# A nanobody against a Streptomyces acyl carrier protein

The nanobody covers a mostly helical surface of an acyl carrier protein from Streptomyces, where exposed leucines lie among aspartate and glutamate side chains. All structures and outcomes here are computed predictions, plausible but untested by experiment.

Target: MTEQGITEQGVTDVLEQLLIAHSPELRDGSASVSPQARLVDLGIDSLELLSLAADIEDAFRIDIDDSDLDTAKTVADLARIVDAASGTGPA

Starting nanobody: QLQLVESGGGLVQAGGSLRLSCTASGSTAVMGWFRQGPGKEREFVAVIGPYGSTTYYVDSVKGRFTISRDNAKNTLYLQMNSLKSEDTAVYYCAAKSASDRTRRYWGKGTRVTVSS

This is the structural model for those sequences.
Amino acid sequence: MTEQGITEQGVTDVLEQLLIAHSPELRDGSASVSPQARLVDLGIDSLELLSLAADIEDAFRIDIDDSDLDTAKTVADLARIVDAASGTGPA
Amino acid sequence: QLQLVESGGGLVQAGGSLRLSCTASGSTAVMGWFRQGPGKEREFVAVIGPYGSTTYYVDSVKGRFTISRDNAKNTLYLQMNSLKSEDTAVYYCAAKSASDRTRRYWGKGTRVTVSS
């Protein structure tokens, strides 16, 4: 039971739609979304990640810190970044 | 169909500079540079957001390379300073079209050779 587990489901649904839009592997079913899925294994390199991040910013009406994107490796990392930027961030 | 044409490659001495260009046939969203050295896989070099304000670089080029774009000309640039022999590669332009940010397009590449 993480403090953010419940709120991550709604974020995950929108994020999953965006991941599918940027990953042929997810669209054709050869891969599936999980928190542990590595972005590179979904075909999301640095160029794709910047493109995906722009769509995330539009969808969630947030600004993502460039340094956070540089460290993002997994779907869970992206979900964490979105949660932090959506006003559930630190005090 | 977005077409990308790179130019500006050539032979340069170590420590020298080159400026690469990539002209797109239409409006683009995210654009970037990749490179493939002899016997290596293609690797990320730099990317730039659609408005030119957000940039990322691979660590090995930070402080030496600058990515920029001129959206009025549909052109992407890479200013490469303090070139090293390990920068020798074919440099590829990549872009997303403004109308479909889920599909990536590639140029044919421009060759850069850095000699000592």

Numbering runs sequentially along each chain and follows no antibody scheme. Initially, binder Val30, Phe34 and Val47 gather around target Leu47, while binder Lys96, Arg101 and Arg104 pair with acidic side chains. Every mutation is in the binder, and each candidate is compared with the working design, the best one so far.

## 1. Arg104Lys

Arg104Lys is predicted to bind more weakly. Arg104, in the CDR3 loop, forms salt bridges with target Asp45 and Glu48 and rests against Leu47. With lysine, the complex cannot be modelled confidently, suggesting that positive charge alone is insufficient.

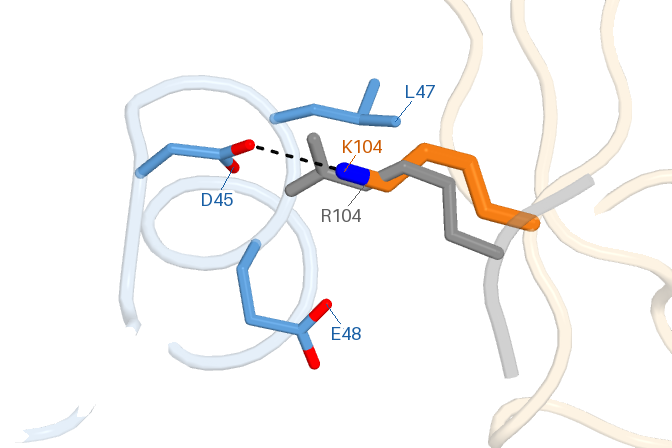
Arg104Lys, with the old side chain gray, the new one orange, and target Asp45, Leu47 and Glu48 blue. Dashes in these pictures mark polar contacts in a single prediction; the text counts only contacts that most of the models share.

## 2. Arg104Phe

Arg104Phe is predicted to be damaging. An aromatic ring could in principle cover target Leu47, but it cannot replace the salt bridges to Asp45 and Glu48. No reliable binding arrangement emerges.

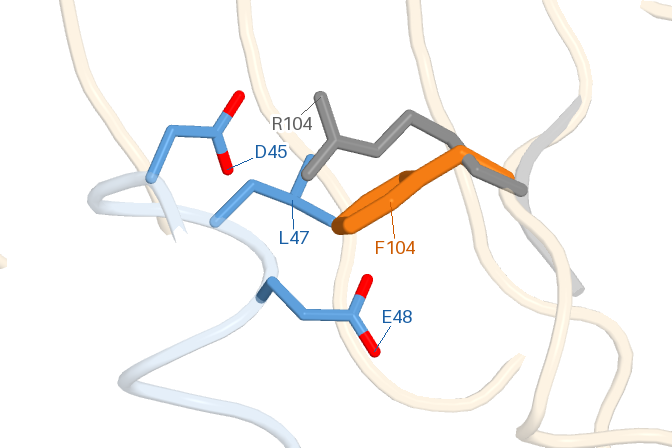
Arg104Phe laid onto the earlier pose, beside target Asp45, Leu47 and Glu48.

## 3. Tyr56Trp

With Tyr56Trp, the nanobody is predicted to bind more tightly. Tyrosine lies against target Asp70, whereas tryptophan reaches Ser46, Leu49, Leu50 and Leu69. Binder Thr54 also gains contact with target Asp66. The larger ring probably buries the leucine patch better, and it enters the working design.

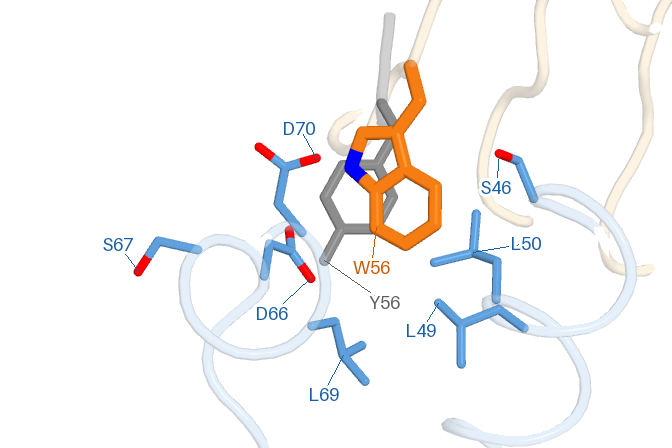
Tyr56Trp among target Ser46, Leu49, Leu50, Asp66, Ser67, Leu69 and Asp70.

## 4. Arg104Leu

Arg104Leu is predicted to bind much more weakly. Leucine is hydrophobic like arginine's stem but offers nothing to the charges of target Asp45 and Glu48, which may explain why the nanobody's placement becomes uncertain.

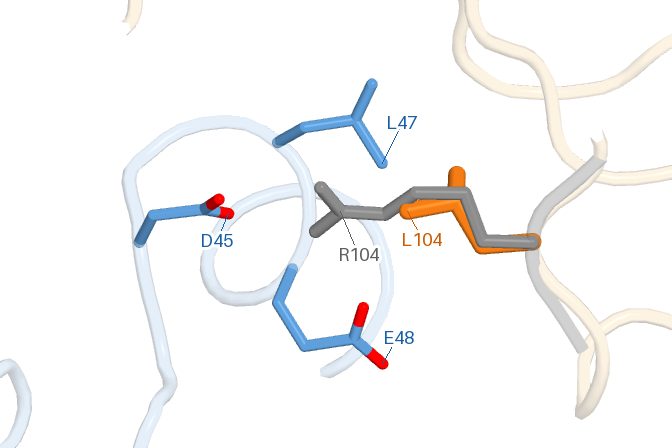
Arg104Leu laid onto the earlier pose, near target Asp45, Leu47 and Glu48.

## 5. Arg104His

The Arg104His mutation is predicted to be severely damaging, and it yields no dependable pose. Histidine is polar, but being shorter and mostly neutral, it is unlikely to bridge target Asp45 and Glu48 as arginine does.

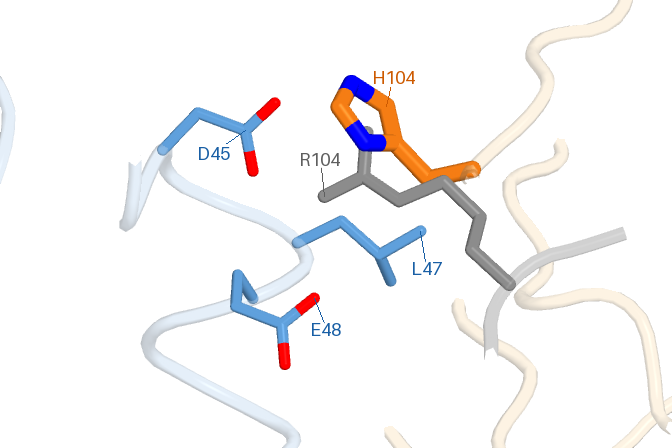
Arg104His beside target Asp45, Leu47 and Glu48.

## 6. Ile48Val

Ile48Val is predicted to be advantageous and joins the working design. Either side chain only grazes target Leu50, so the contacts do not explain the gain.

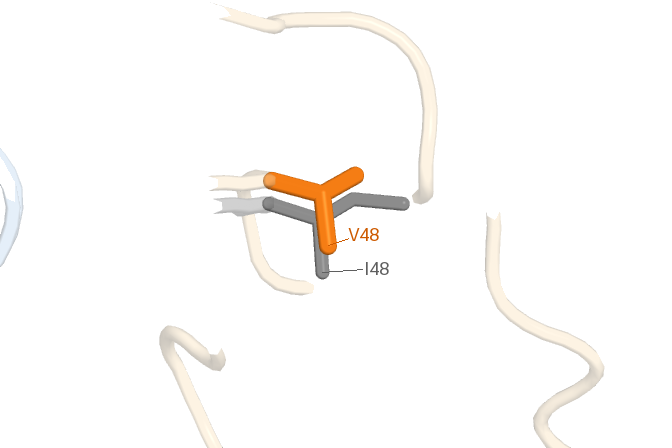
Ile48Val, with no target residue close enough to be drawn.

## 7. Val47Asn

The Val47Asn candidate is predicted to bind far more weakly. Binder Val47 sits against target Ser46, Leu47 and Leu50, and asparagine leaves the binding mode unresolved. Burying a polar amide against leucines probably costs hydrogen bonds to water without replacing them.

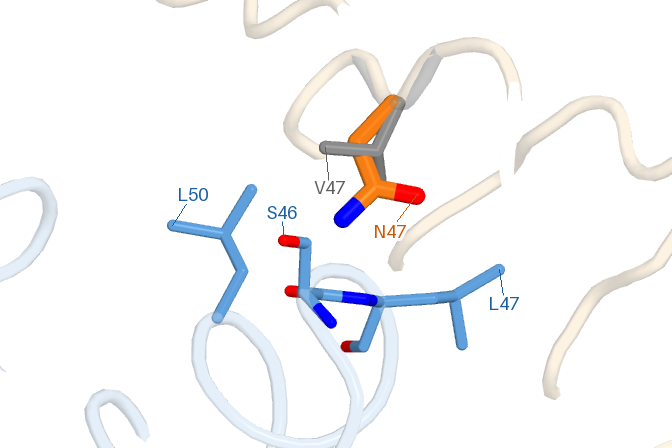
Val47Asn laid onto the earlier pose, facing target Ser46, Leu47 and Leu50.

## 8. Tyr51Ser + Ser97Asp

Together, Tyr51Ser + Ser97Asp are predicted to be advantageous, and both are carried forward. Neither position, in CDR2 and CDR3 respectively, touches the target consistently before or after. The contacts offer no explanation, and neither mutation can be credited alone.

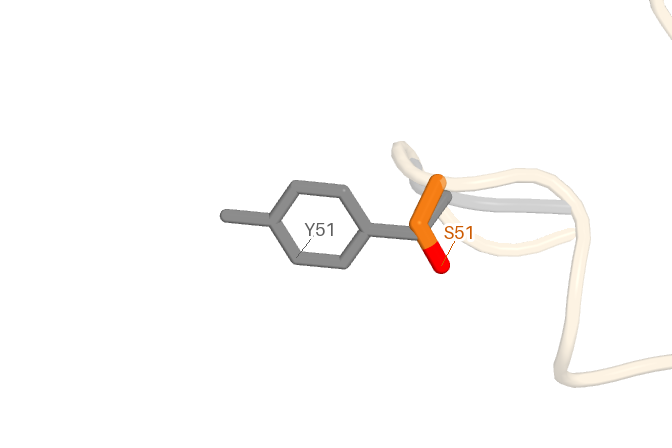
Tyr51Ser, with no target residue near enough to show.

## 9. Arg104Asp

Arg104Asp is predicted to be highly damaging. A negative charge replaces the positive partner of target Asp45 and Glu48, probably turning attraction into repulsion. No convincing complex is obtained.

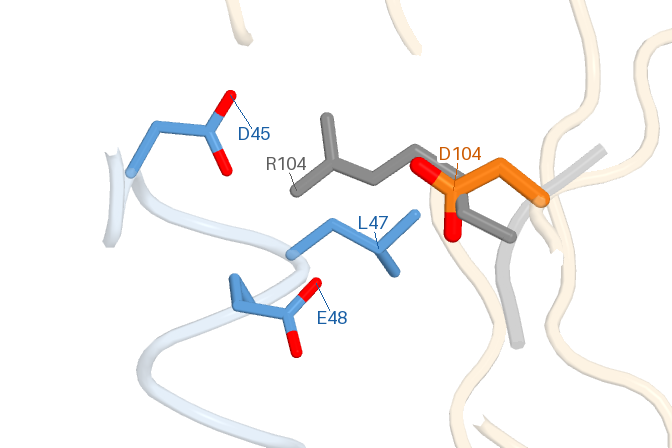
Arg104Asp beside target Asp45, Leu47 and Glu48.

## 10. Arg101Gly

With Arg101Gly, the nanobody is predicted to bind much more weakly. Arg101, in CDR3, forms salt bridges with target Asp55 and Asp58, lies along Ala54 and Asp55, and makes a backbone hydrogen bond to target Ser51. Glycine merely brushes Glu48.

The effect spreads: binder Thr54 loses its hydrogen bond to target Asp66, and binder Trp56 loses the contacts it has by now with Asp66 and Asp70. Extra packing of binder Lys96 against target Glu48 evidently does not compensate.

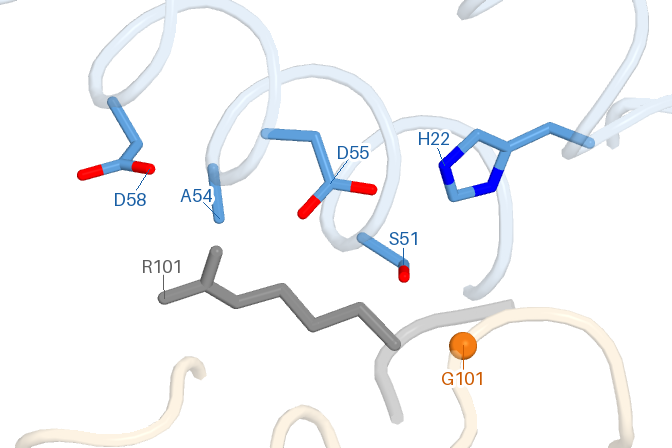
Arg101Gly with target His22, Ser51, Ala54, Asp55 and Asp58.

## 11. Trp56Arg

Trp56Arg is predicted to be strongly damaging. Arginine gains a salt bridge to target Asp70 and still touches Leu50, but gives up Ser46, Leu49, Asp66 and Leu69. Binder Val47 picks up contact with Ser46. Even on an acidic target, broad nonpolar coverage seems worth more here than an added charge pair.

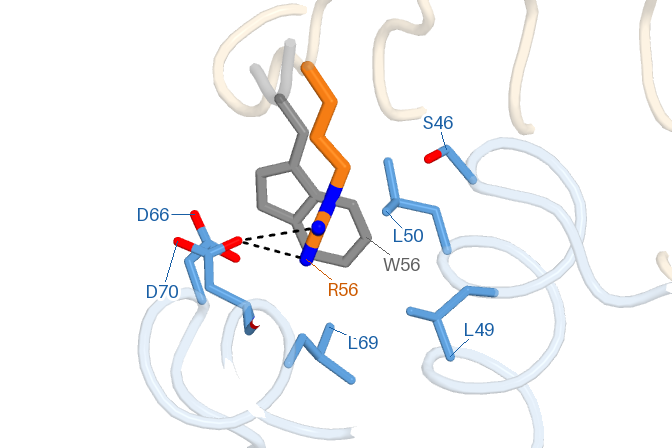
Trp56Arg among target Ser46, Leu49, Leu50, Asp66, Leu69 and Asp70.

## 12. Arg101Lys + Thr102His

The Arg101Lys + Thr102His candidate is predicted to bind far more weakly. Lysine hardly reaches target Asp55, and the salt bridges of Arg101 disappear. Where threonine touches target Ala21 and His22, histidine keeps only Ala21, adding a hydrogen bond to its backbone. Binder Trp56 also loses target Asp66. The lost salt bridges are a plausible cause, but the mutations' effects cannot be separated.

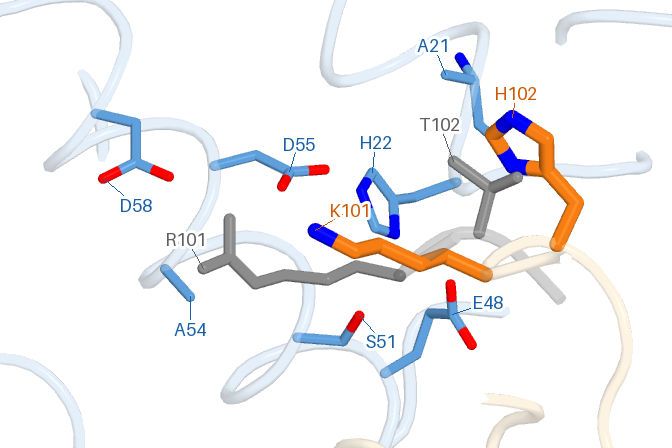
Arg101Lys + Thr102His with target residues including Ala21, His22, Asp55 and Asp58.

## 13. Met31Leu + Lys96Tyr

Met31Leu + Lys96Tyr is predicted to be very damaging. Position 31 only skims target Leu47 either way. Tyr96 retains contact with target Leu47 and Ser51, but trades lysine's salt bridge to Glu48 for packing and a hydrogen bond. Binder Arg101 gains a hydrogen bond to the backbone of target Ala54, while binder Trp56 loses target Asp66. Removing the charge may be responsible, though this pair does not isolate it.

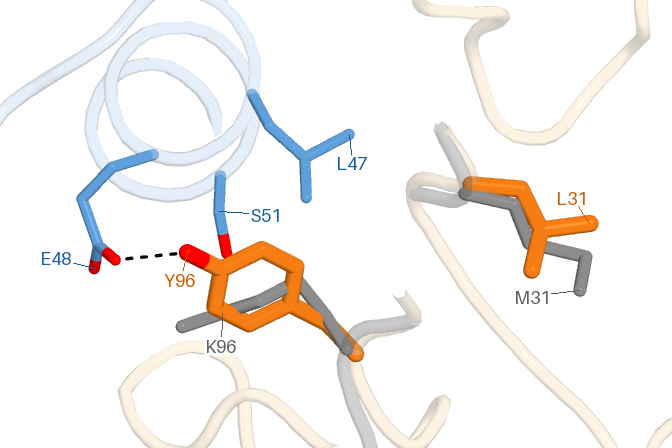
Met31Leu + Lys96Tyr near target Leu47, Glu48 and Ser51.

## 14. Gly32Met

Gly32Met is predicted to bind much more weakly. Glycine makes only marginal contact with target Leu47, and methionine leaves no trustworthy pose. There may simply be no room for a long side chain.

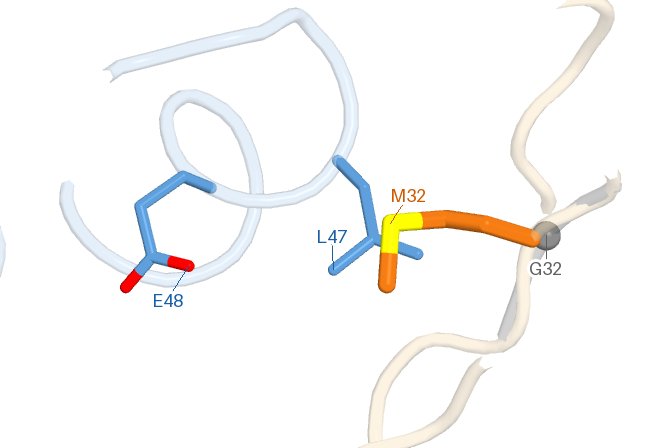
Gly32Met laid onto the earlier pose, near target Leu47 and Glu48.

## 15. Val30Ile

With Val30Ile, the nanobody is predicted to bind more weakly. Both residues contact target Leu47, Leu50 and Ser51, but binder Trp56 loses target Asp66. The added methyl group may shift an already snug fit.

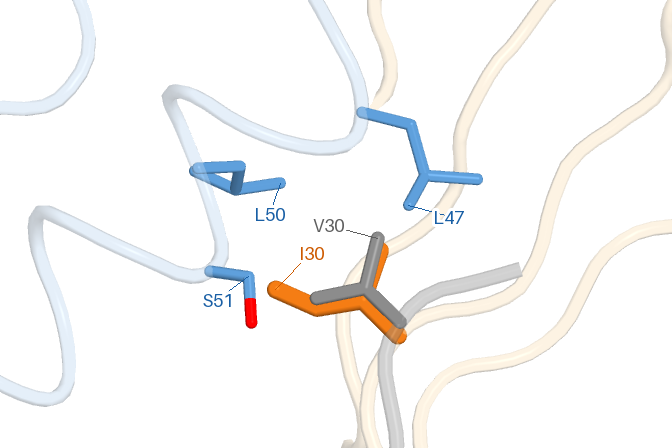
Val30Ile against target Leu47, Leu50 and Ser51.

## 16. Arg101Leu + Arg104Leu

Arg101Leu + Arg104Leu is predicted to be severely damaging. Leucines cannot supply the salt bridges to target Asp45, Glu48, Asp55 and Asp58, and the nanobody has no well-defined placement. Arg104Leu is already very damaging alone, so the share due to Arg101Leu is unknown.

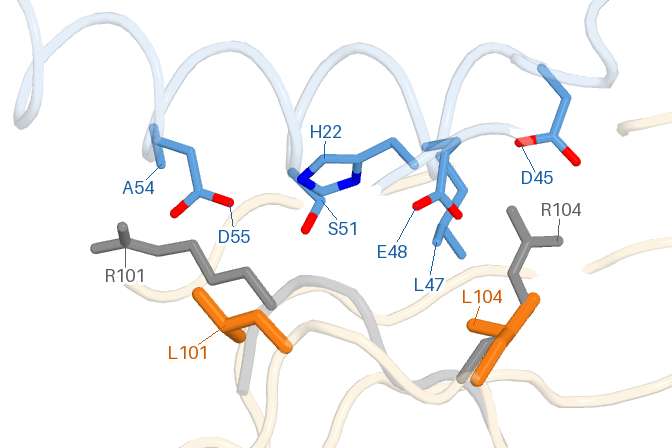
Arg101Leu + Arg104Leu laid onto the earlier pose, with target residues including Asp45, Glu48 and Asp55.

## 17. Arg101Tyr

The Arg101Tyr candidate is predicted to bind far more weakly. Tyrosine leans on target Asp55 but lacks arginine's salt bridges and the hydrogen bond to target Ser51. Binder Thr102 loses target His22, while binder Lys96 gains packing with target Glu48. Bulk apparently cannot replace arginine's charge and reach.

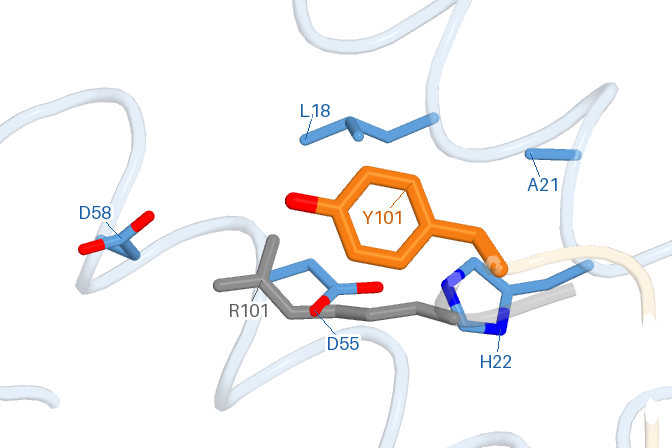
Arg101Tyr, with the old binder laid onto the new pose, near target Leu18, Ala21, His22, Asp55 and Asp58.

## 18. Ala94Met + Arg104Leu

Ala94Met + Arg104Leu is predicted to be highly damaging. Alanine scarcely meets target Leu47, while arginine pairs with Asp45 and Glu48. With both replaced, the interface cannot be modelled reliably. Methionine does not rescue Arg104Leu, and its own effect remains unclear.

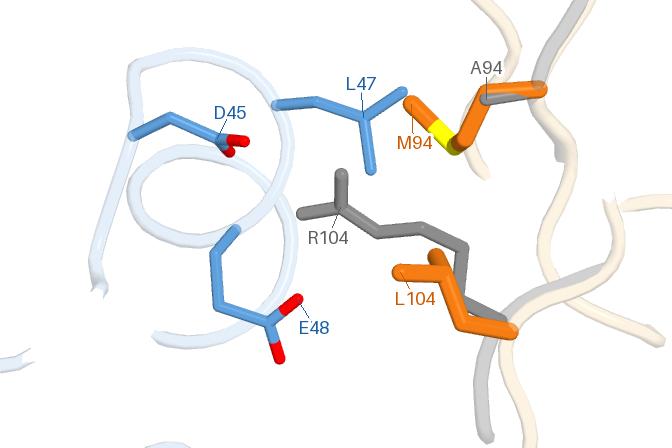
Ala94Met + Arg104Leu laid onto the earlier pose, beside target Asp45, Leu47 and Glu48.

## 19. Thr102Ser

Thr102Ser is predicted to bind much more weakly. Threonine nestles against target Ala21 and His22, whereas serine holds no lasting contact. Both carry a hydroxyl, so threonine's methyl group probably supplies packing or steadies the loop.

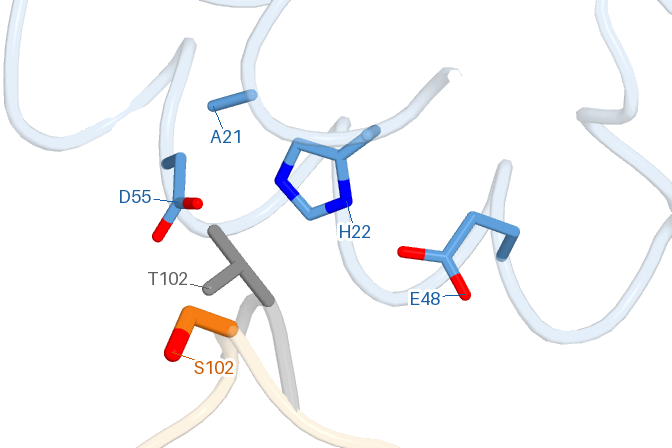
Thr102Ser with target Ala21, His22, Glu48 and Asp55.

## What this target wants from a binder

The best design in the series is candidate 8, carrying Ile48Val + Tyr51Ser + Tyr56Trp + Ser97Asp. It is predicted to bind much more tightly than the start, with moderate confidence in its modelled interface.

Final nanobody: QLQLVESGGGLVQAGGSLRLSCTASGSTAVMGWFRQGPGKEREFVAVVGPSGSTTWYVDSVKGRFTISRDNAKNTLYLQMNSLKSEDTAVYYCAAKDASDRTRRYWGKGTRVTVSS

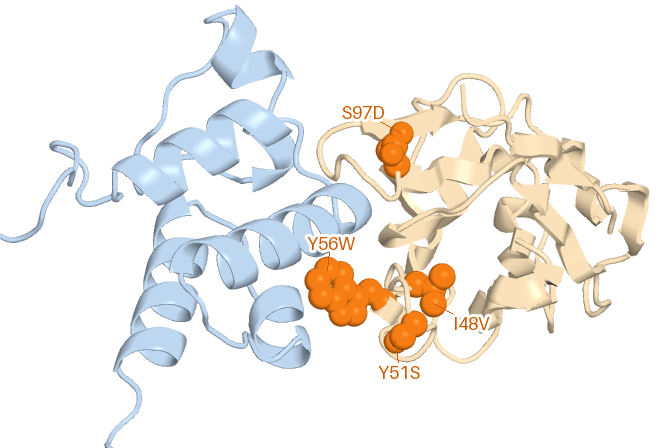
The final complex, with the target pale blue, the binder pale orange and side chains that differ from the start as orange spheres.

The predictions favor a closely fitted hydrophobic centre. Binder Val30 and Val47 provide compact nonpolar side chains for target Leu47 and Leu50, with binder Phe34 and Phe44 alongside. At binder position 56, tryptophan's large ring covers target Leu49, Leu50 and Leu69, while nearby Thr54 hydrogen-bonds to target Asp66.

Around this centre, they favor long, positive side chains: binder Arg104 for target Asp45 and Glu48, Arg101 for Asp55 and Asp58, and probably Lys96 for Glu48. Threonine is preferred to serine at binder position 102, facing target Ala21 and His22. Binder Val48 and the Ser51 and Asp97 pair are also favored, without an evident interface role.

The predictions argue against replacing either arginine, even with lysine at 104, against asparagine at 47 or arginine at 56 over the leucine patch, and against added bulk at binder positions 30 and 32.